# A helical minibinder against a DUF2383 protein

The surface covered by the binder was mainly one face of a target helix, where a hydrophobic patch lay between charged and polar side chains. The target was a DUF2383 domain-containing protein from Arenibacter, possibly a single domain of it, and the 69-residue minibinder met it with two helices.

Target sequence: MSARWLIAATYVSPTKANEMIHSNMENKSGPEIANRLYQVIQKNKASEEAYSKAANKVISANLKSHFQEIYTKRKRFDQTLTKEVSRIFPEPLPVAWKDNHIDLWIDIESIIRSSDDVTILNACLQGDRLAVREYNELLEKYSLPFEVYHAIRKHKMFIEVDLQKMSNRKVYNS

Starting binder: MSIEELKKAIDEVFQRIEALMIELDRVAAAGGEDAQDQMMRLLDQIDEEIAILRELEQQLPEEIRKAKQ

Nothing here was measured: the structures were computed, and each effect on binding was judged from a prediction model's assessment of the interface. Every step made substitutions in the parent sequence, meaning the best binder up to that point.

## 1. p.Met40Tyr/p.Lys68Asn

In the binder's second helix, Met40 rested against target Tyr11, Phe146 and Tyr149, while Lys68 grazed target Ser167. The double substitution gave a far poorer predicted binder. It could not be placed on the target with confidence, so no contacts explained the result. Tyrosine may have fitted the aromatic cluster less easily than flexible methionine, but neither change was tested alone.

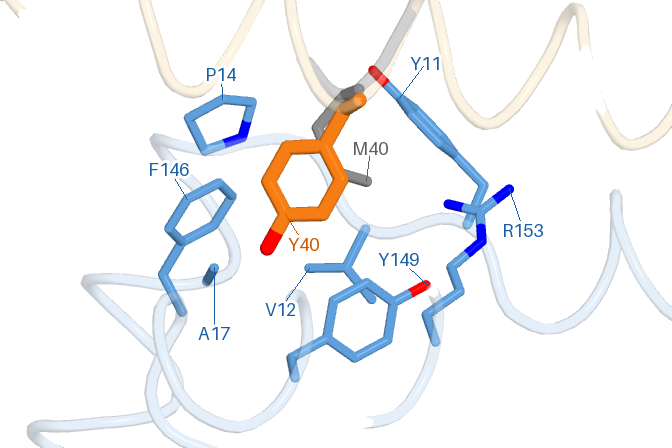
Binder p.Met40Tyr is laid onto the earlier pose, with the old side chain gray, the new one orange, and target residues including Tyr11, Phe146 and Tyr149 blue. Only one of the repeated predictions is pictured each time, with dashes for its possible hydrogen bonds; the text goes by what most predictions agree on, which may be fewer bonds.

## 2. p.Pro61Ala

Pro61, late in the binder's second helix, had no lasting contact with the target. Its replacement was expected to enhance affinity, and the variant became the parent sequence. Ala61 only brushed target Asn168, but the binder shifted and its Ile64 left target Val171. Alanine suits a helix better than proline, so the benefit plausibly came through the backbone.

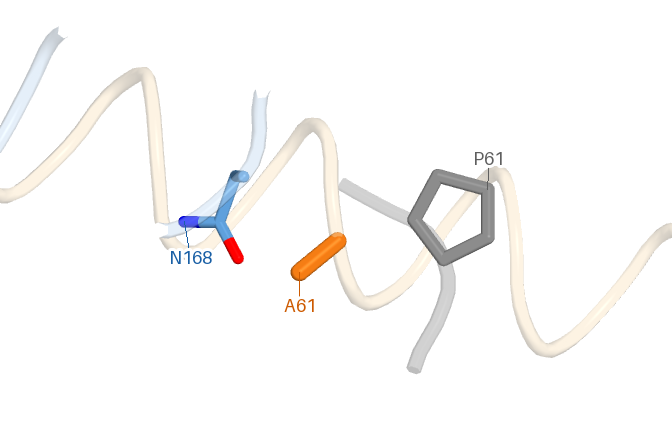
Binder p.Pro61Ala appears near target Asn168, with the old binder laid onto the new pose.

## 3. p.Ile50Leu

Binder Ile50 sat against target Met157, Glu160 and Val161. Leucine was inferior by the score and was not kept. Leu50 held on to Glu160 and Val161 but lost Met157, while binder Ile64 regained target Val171. Moving the side-chain branch probably loosened the fit around Met157 in this background.

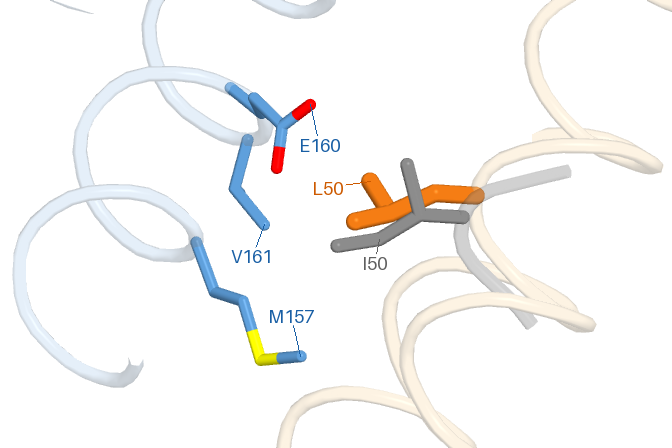
Binder p.Ile50Leu is shown with target Met157, Glu160 and Val161.

## 4. p.Ile50Val

The same isoleucine, spanning target Met157, Glu160 and Val161, was shortened by one carbon. This was expected to reduce affinity greatly. The binder adopted a different pose, with Val50 against target Met157 and Phe158. Valine may have been too small to support the original arrangement.

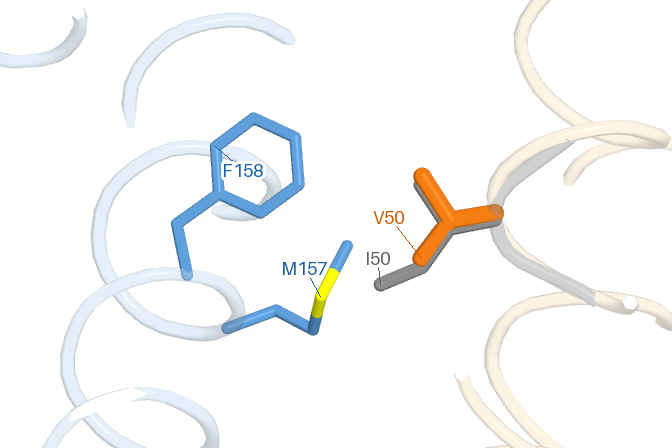
Target Met157 and Phe158 accompany p.Ile50Val, with the old binder laid onto the new pose.

## 5. p.Leu43Asp/p.Asp47Tyr

Binder Leu43 and Asp47 both touched target Met157. Leu43 also leaned on target Arg153, while Asp47 formed a salt bridge with that arginine and lay near the like charge of target Glu160. The variant was a poorer predicted binder.

Asp43 scarcely reached Arg153 and Met157, whereas Tyr47 kept Met157 and hydrogen-bonded to target Lys156. The pose shifted, separating binder Met40, Asp44 and Ile50 from target Tyr149, Arg153 and Glu160, respectively. Lost packing and the loss of the Arg153 salt bridges probably outweighed the new bond.

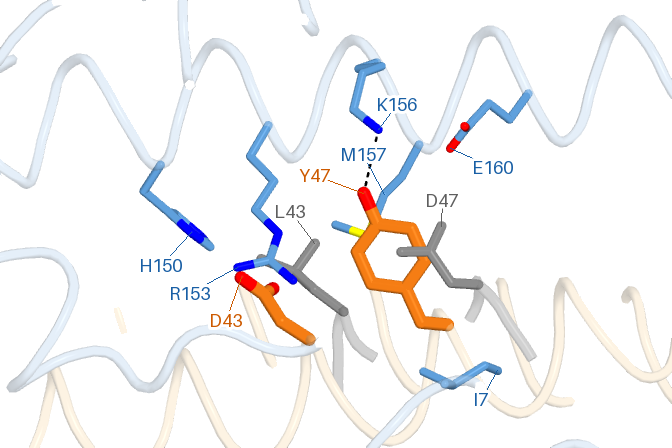
Binder p.Leu43Asp/p.Asp47Tyr is shown among target residues including Arg153, Lys156 and Met157.

## 6. p.Gln36Thr

Gln36, early in the binder's second helix, lay against target Phe146. By the score, threonine was inferior. The binder settled differently, leaving Thr36 in glancing contact with Val161, well along the target helix. A short, branched side chain perhaps lacked the reach to cover Phe146.

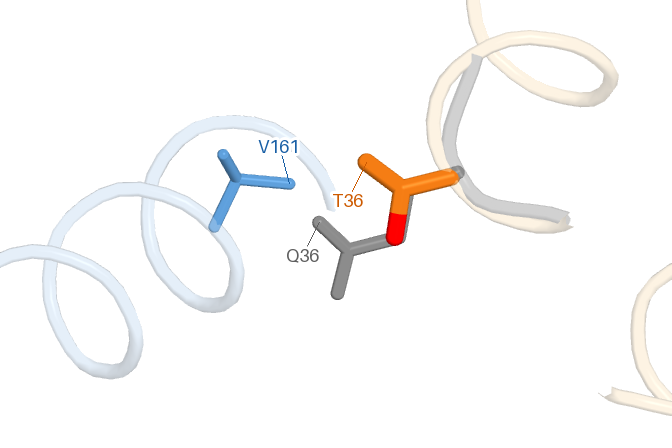
Binder p.Gln36Thr appears beside target Val161, with the old binder laid onto the new pose.

## 7. p.Phe14Tyr/p.Leu43Thr

Phe14, in the binder's first helix, covered target Val161, Gln164 and Lys165, and binder Leu43 met target Arg153 and Met157. A large reduction in affinity was expected from the pair. No reliable pose emerged, leaving no contacts to interpret. Both changes put hydroxyl groups at packing positions, where burial can be costly, and either could have been responsible.

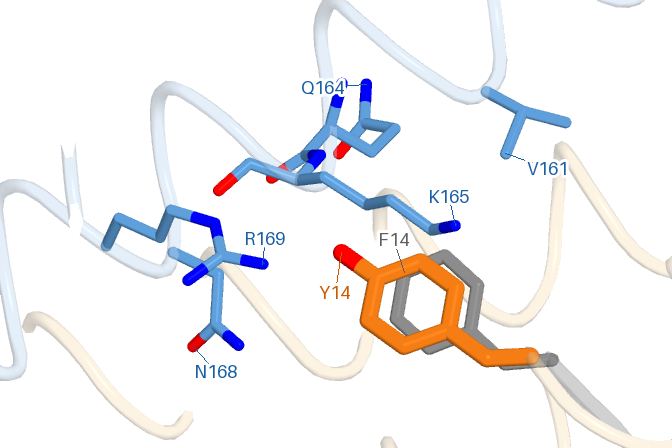
Binder p.Phe14Tyr is shown with target residues including Val161, Gln164 and Lys165.

## 8. p.Met21Phe/p.Ile50Leu

Binder Met21 contacted target Lys154, Met157 and Phe158 from the first helix, and Ile50 contacted target Met157, Glu160 and Val161 from the second. The combination was a better predicted binder, and both substitutions entered the parent sequence.

Phe21 lay against Met157 and Phe158, and Leu50 now retained all of isoleucine's partners. Because leucine alone had been inferior in step 3, the comparison pointed to Phe21, by itself or in cooperation with Leu50. Its rigid ring may have filled the hydrophobic patch more completely.

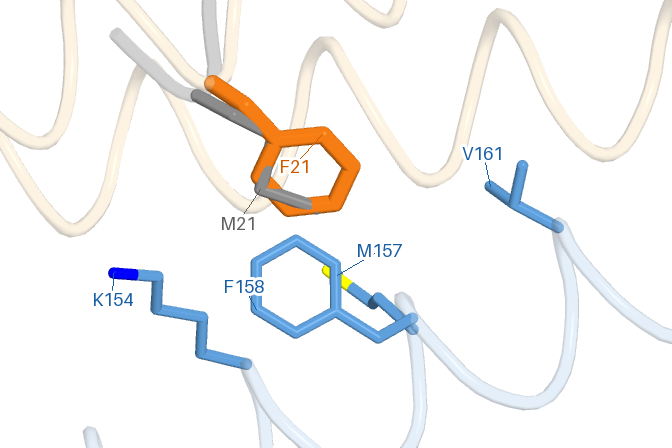
Binder p.Met21Phe is shown with target Lys154, Met157, Phe158 and Val161.

## 9. p.Phe21Ile/p.Gln36Phe

Binder Phe21 covered target Met157 and Phe158, and Gln36 rested on target Phe146. Replacing both was far inferior by the score. The variant's placement was too uncertain to offer an explanation. Losing the ring at position 21 was a plausible cause, though added bulk at position 36 could also have contributed.

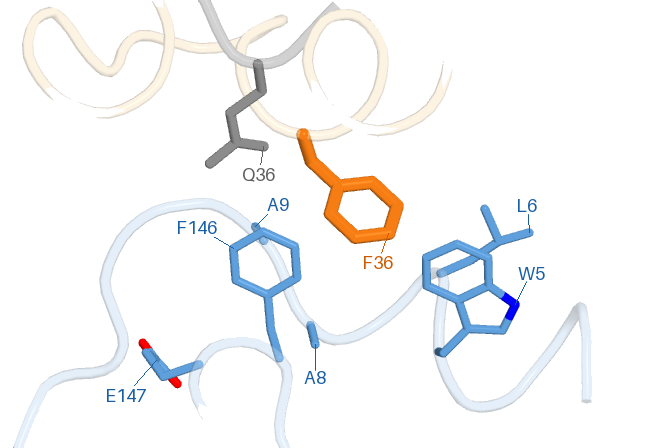
Binder p.Gln36Phe is shown with target residues including Trp5, Phe146 and Glu147.

## 10. p.Glu57Lys

Binder Glu57 skimmed target Gln164, Ser167 and Asn168. Reversing its charge left predicted affinity about the same, so the parent sequence stood. Lys57 lay along Gln164 and hydrogen-bonded to its backbone, and in the shifted pose binder Phe21 reached target Lys154. A bond at this edge of the site may have gained little over bonding to water.

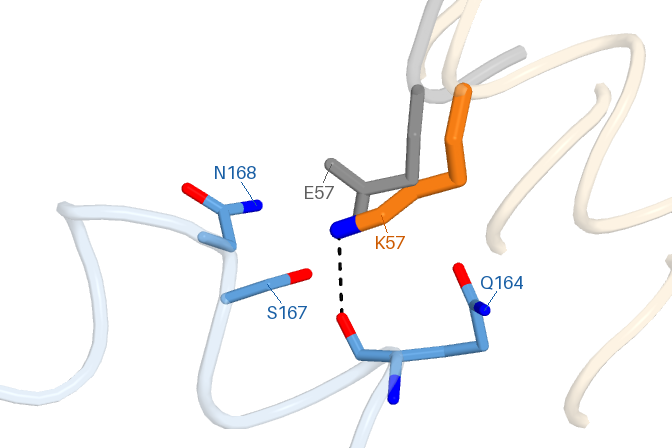
Binder p.Glu57Lys is shown with target Gln164, Ser167 and Asn168.

## 11. p.Leu24Asp/p.Asp47Glu

Binder Leu24 leaned on target His150 and Lys154. Binder Asp47 paired with target Arg153, touched Met157 and sat close to Glu160. Together the substitutions were expected to enhance affinity, and both were carried forward.

Asp24 made a hydrogen bond to His150 and a salt bridge with Lys154. Glu47 kept Arg153 and Met157 without the close approach to Glu160. Binder Phe21 also gained contact with Lys154, as did binder Leu43 with His150. Better charge matching was the likely reason, although the two contributions were not separated.

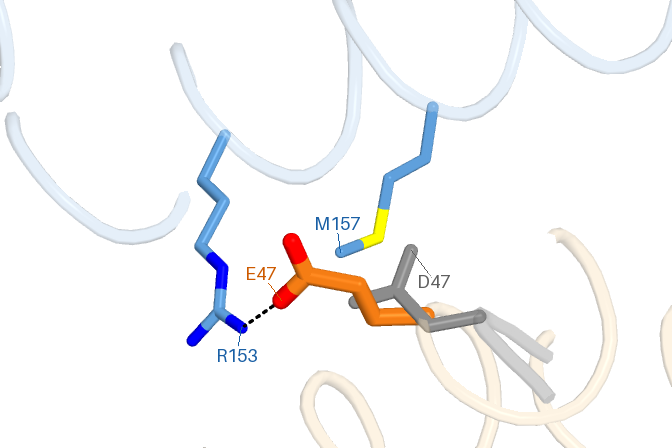
Binder p.Asp47Glu is shown with target Arg153 and Met157.

## 12. p.Asp24Tyr/p.Asp25Gln

Both binder aspartates formed salt bridges with target Lys154, and Asp24 also bonded to target His150. The resulting design was a much poorer predicted binder. In a different pose, Tyr24 met target Gln164 and Gln25 had no consistent partner. Removing both charges probably released an anchor at Lys154, though tyrosine's size may also have mattered.

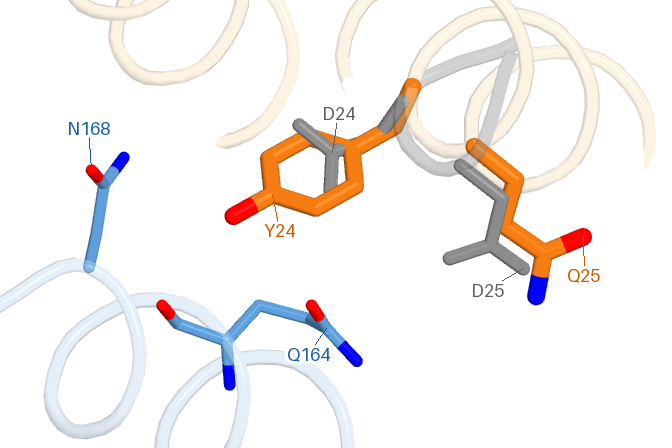
Binder p.Asp24Tyr/p.Asp25Gln appears with target Gln164 and Asn168, with the old binder laid onto the new pose.

## 13. p.Leu43Phe

Binder Leu43 nestled among target His150, Arg153, Lys154 and Met157. Phenylalanine was comparable by the score and was not adopted. It kept the same neighbours, while binder Glu47 gained a salt bridge with target Lys156. The site apparently had room for a ring but no need of one.

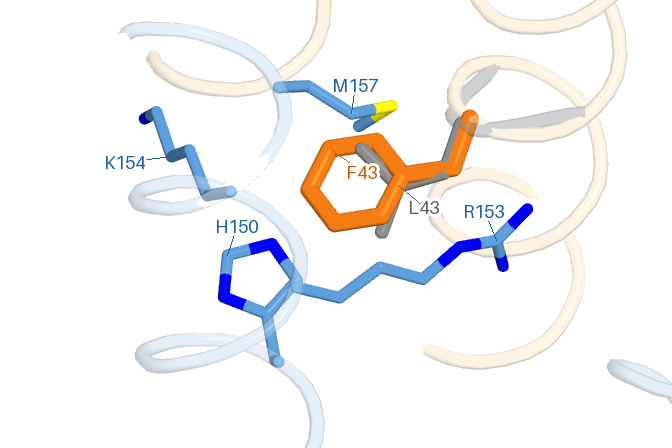
Target His150, Arg153, Lys154 and Met157 accompany p.Leu43Phe, with the old binder laid onto the new pose.

## 14. p.Leu43His

Leu43, still against target His150, Arg153, Lys154 and Met157, was exchanged for a polar ring. Expected affinity was essentially unchanged, and leucine stayed. His43 preserved those contacts and hydrogen-bonded to His150, and binder Glu47 again paired with target Lys156. The new bonds may have just repaid the cost of burying a polar group.

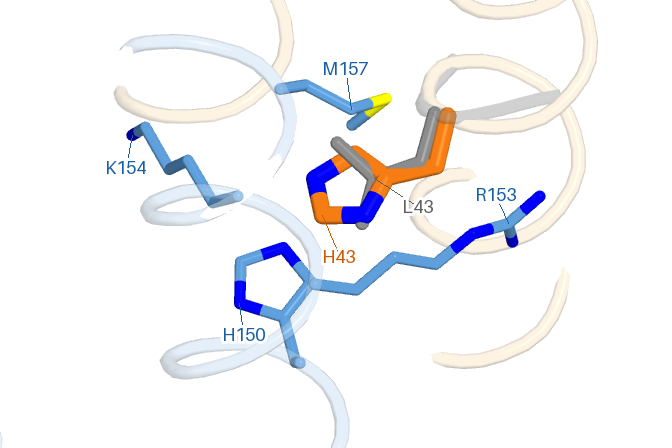
Binder p.Leu43His is shown with target His150, Arg153, Lys154 and Met157.

## 15. p.Val13Thr

Val13, in the binder's first helix, had no persistent target partner. Threonine gave a roughly equivalent predicted binder and was not retained. Thr13 made no stable contact either, and its similar shape probably disturbed little.

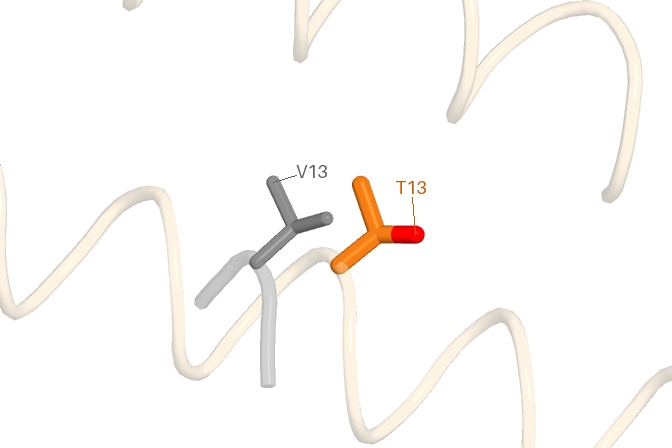
Binder p.Val13Thr is shown with no target residue close enough to be drawn.

## The best design and what the predictions favored

The best design came from step 11 and carried p.Met21Phe/p.Leu24Asp/p.Asp47Glu/p.Ile50Leu/p.Pro61Ala. It was a far better predicted binder than the starting design, with a confidently modelled interface.

Final binder: MSIEELKKAIDEVFQRIEALFIEDDRVAAAGGEDAQDQMMRLLDQIEEELAILRELEQQLAEEIRKAKQ

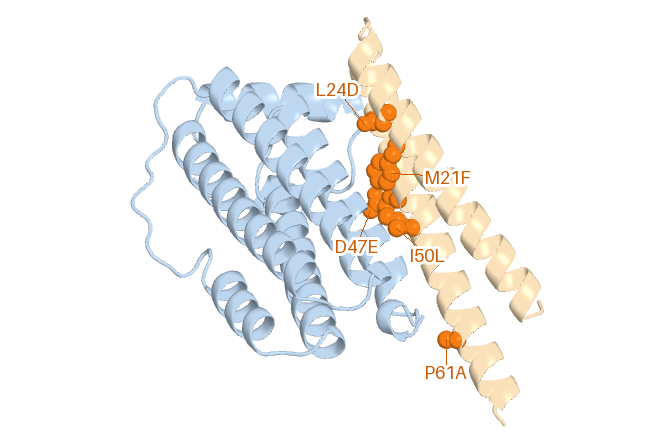
The final complex shows the target in pale blue and the binder in pale orange, with side chains changed from the start as orange spheres.

The predictions favored hydrophobic cover over target Met157, Phe158 and Val161, supplied by binder Phe14, Ile17, Phe21, Leu43, Ile46 and Leu50. Leucine at position 50 was favored only alongside Phe21. Position 43 accepted leucine, phenylalanine or histidine, all large enough to maintain its packing. Binder Gln36, Met39 and Met40 covered target Phe146 at one end of the site, and alanine was preferred to proline at binder position 61 near the other.

Beside the hydrophobic patch, the predictions favored acids facing the target's basic residues: binder Asp24 and Asp25 at Lys154, and binder Asp44 and Glu47 at Arg153. They argued against the shorter valine at position 50 and threonine at position 36. On the less specific evidence of paired substitutions, they also discouraged removing acids at positions 24, 25 and 47, placing small polar residues at 43, and introducing Tyr14, Ile21, Phe36 or Tyr40 into the binder.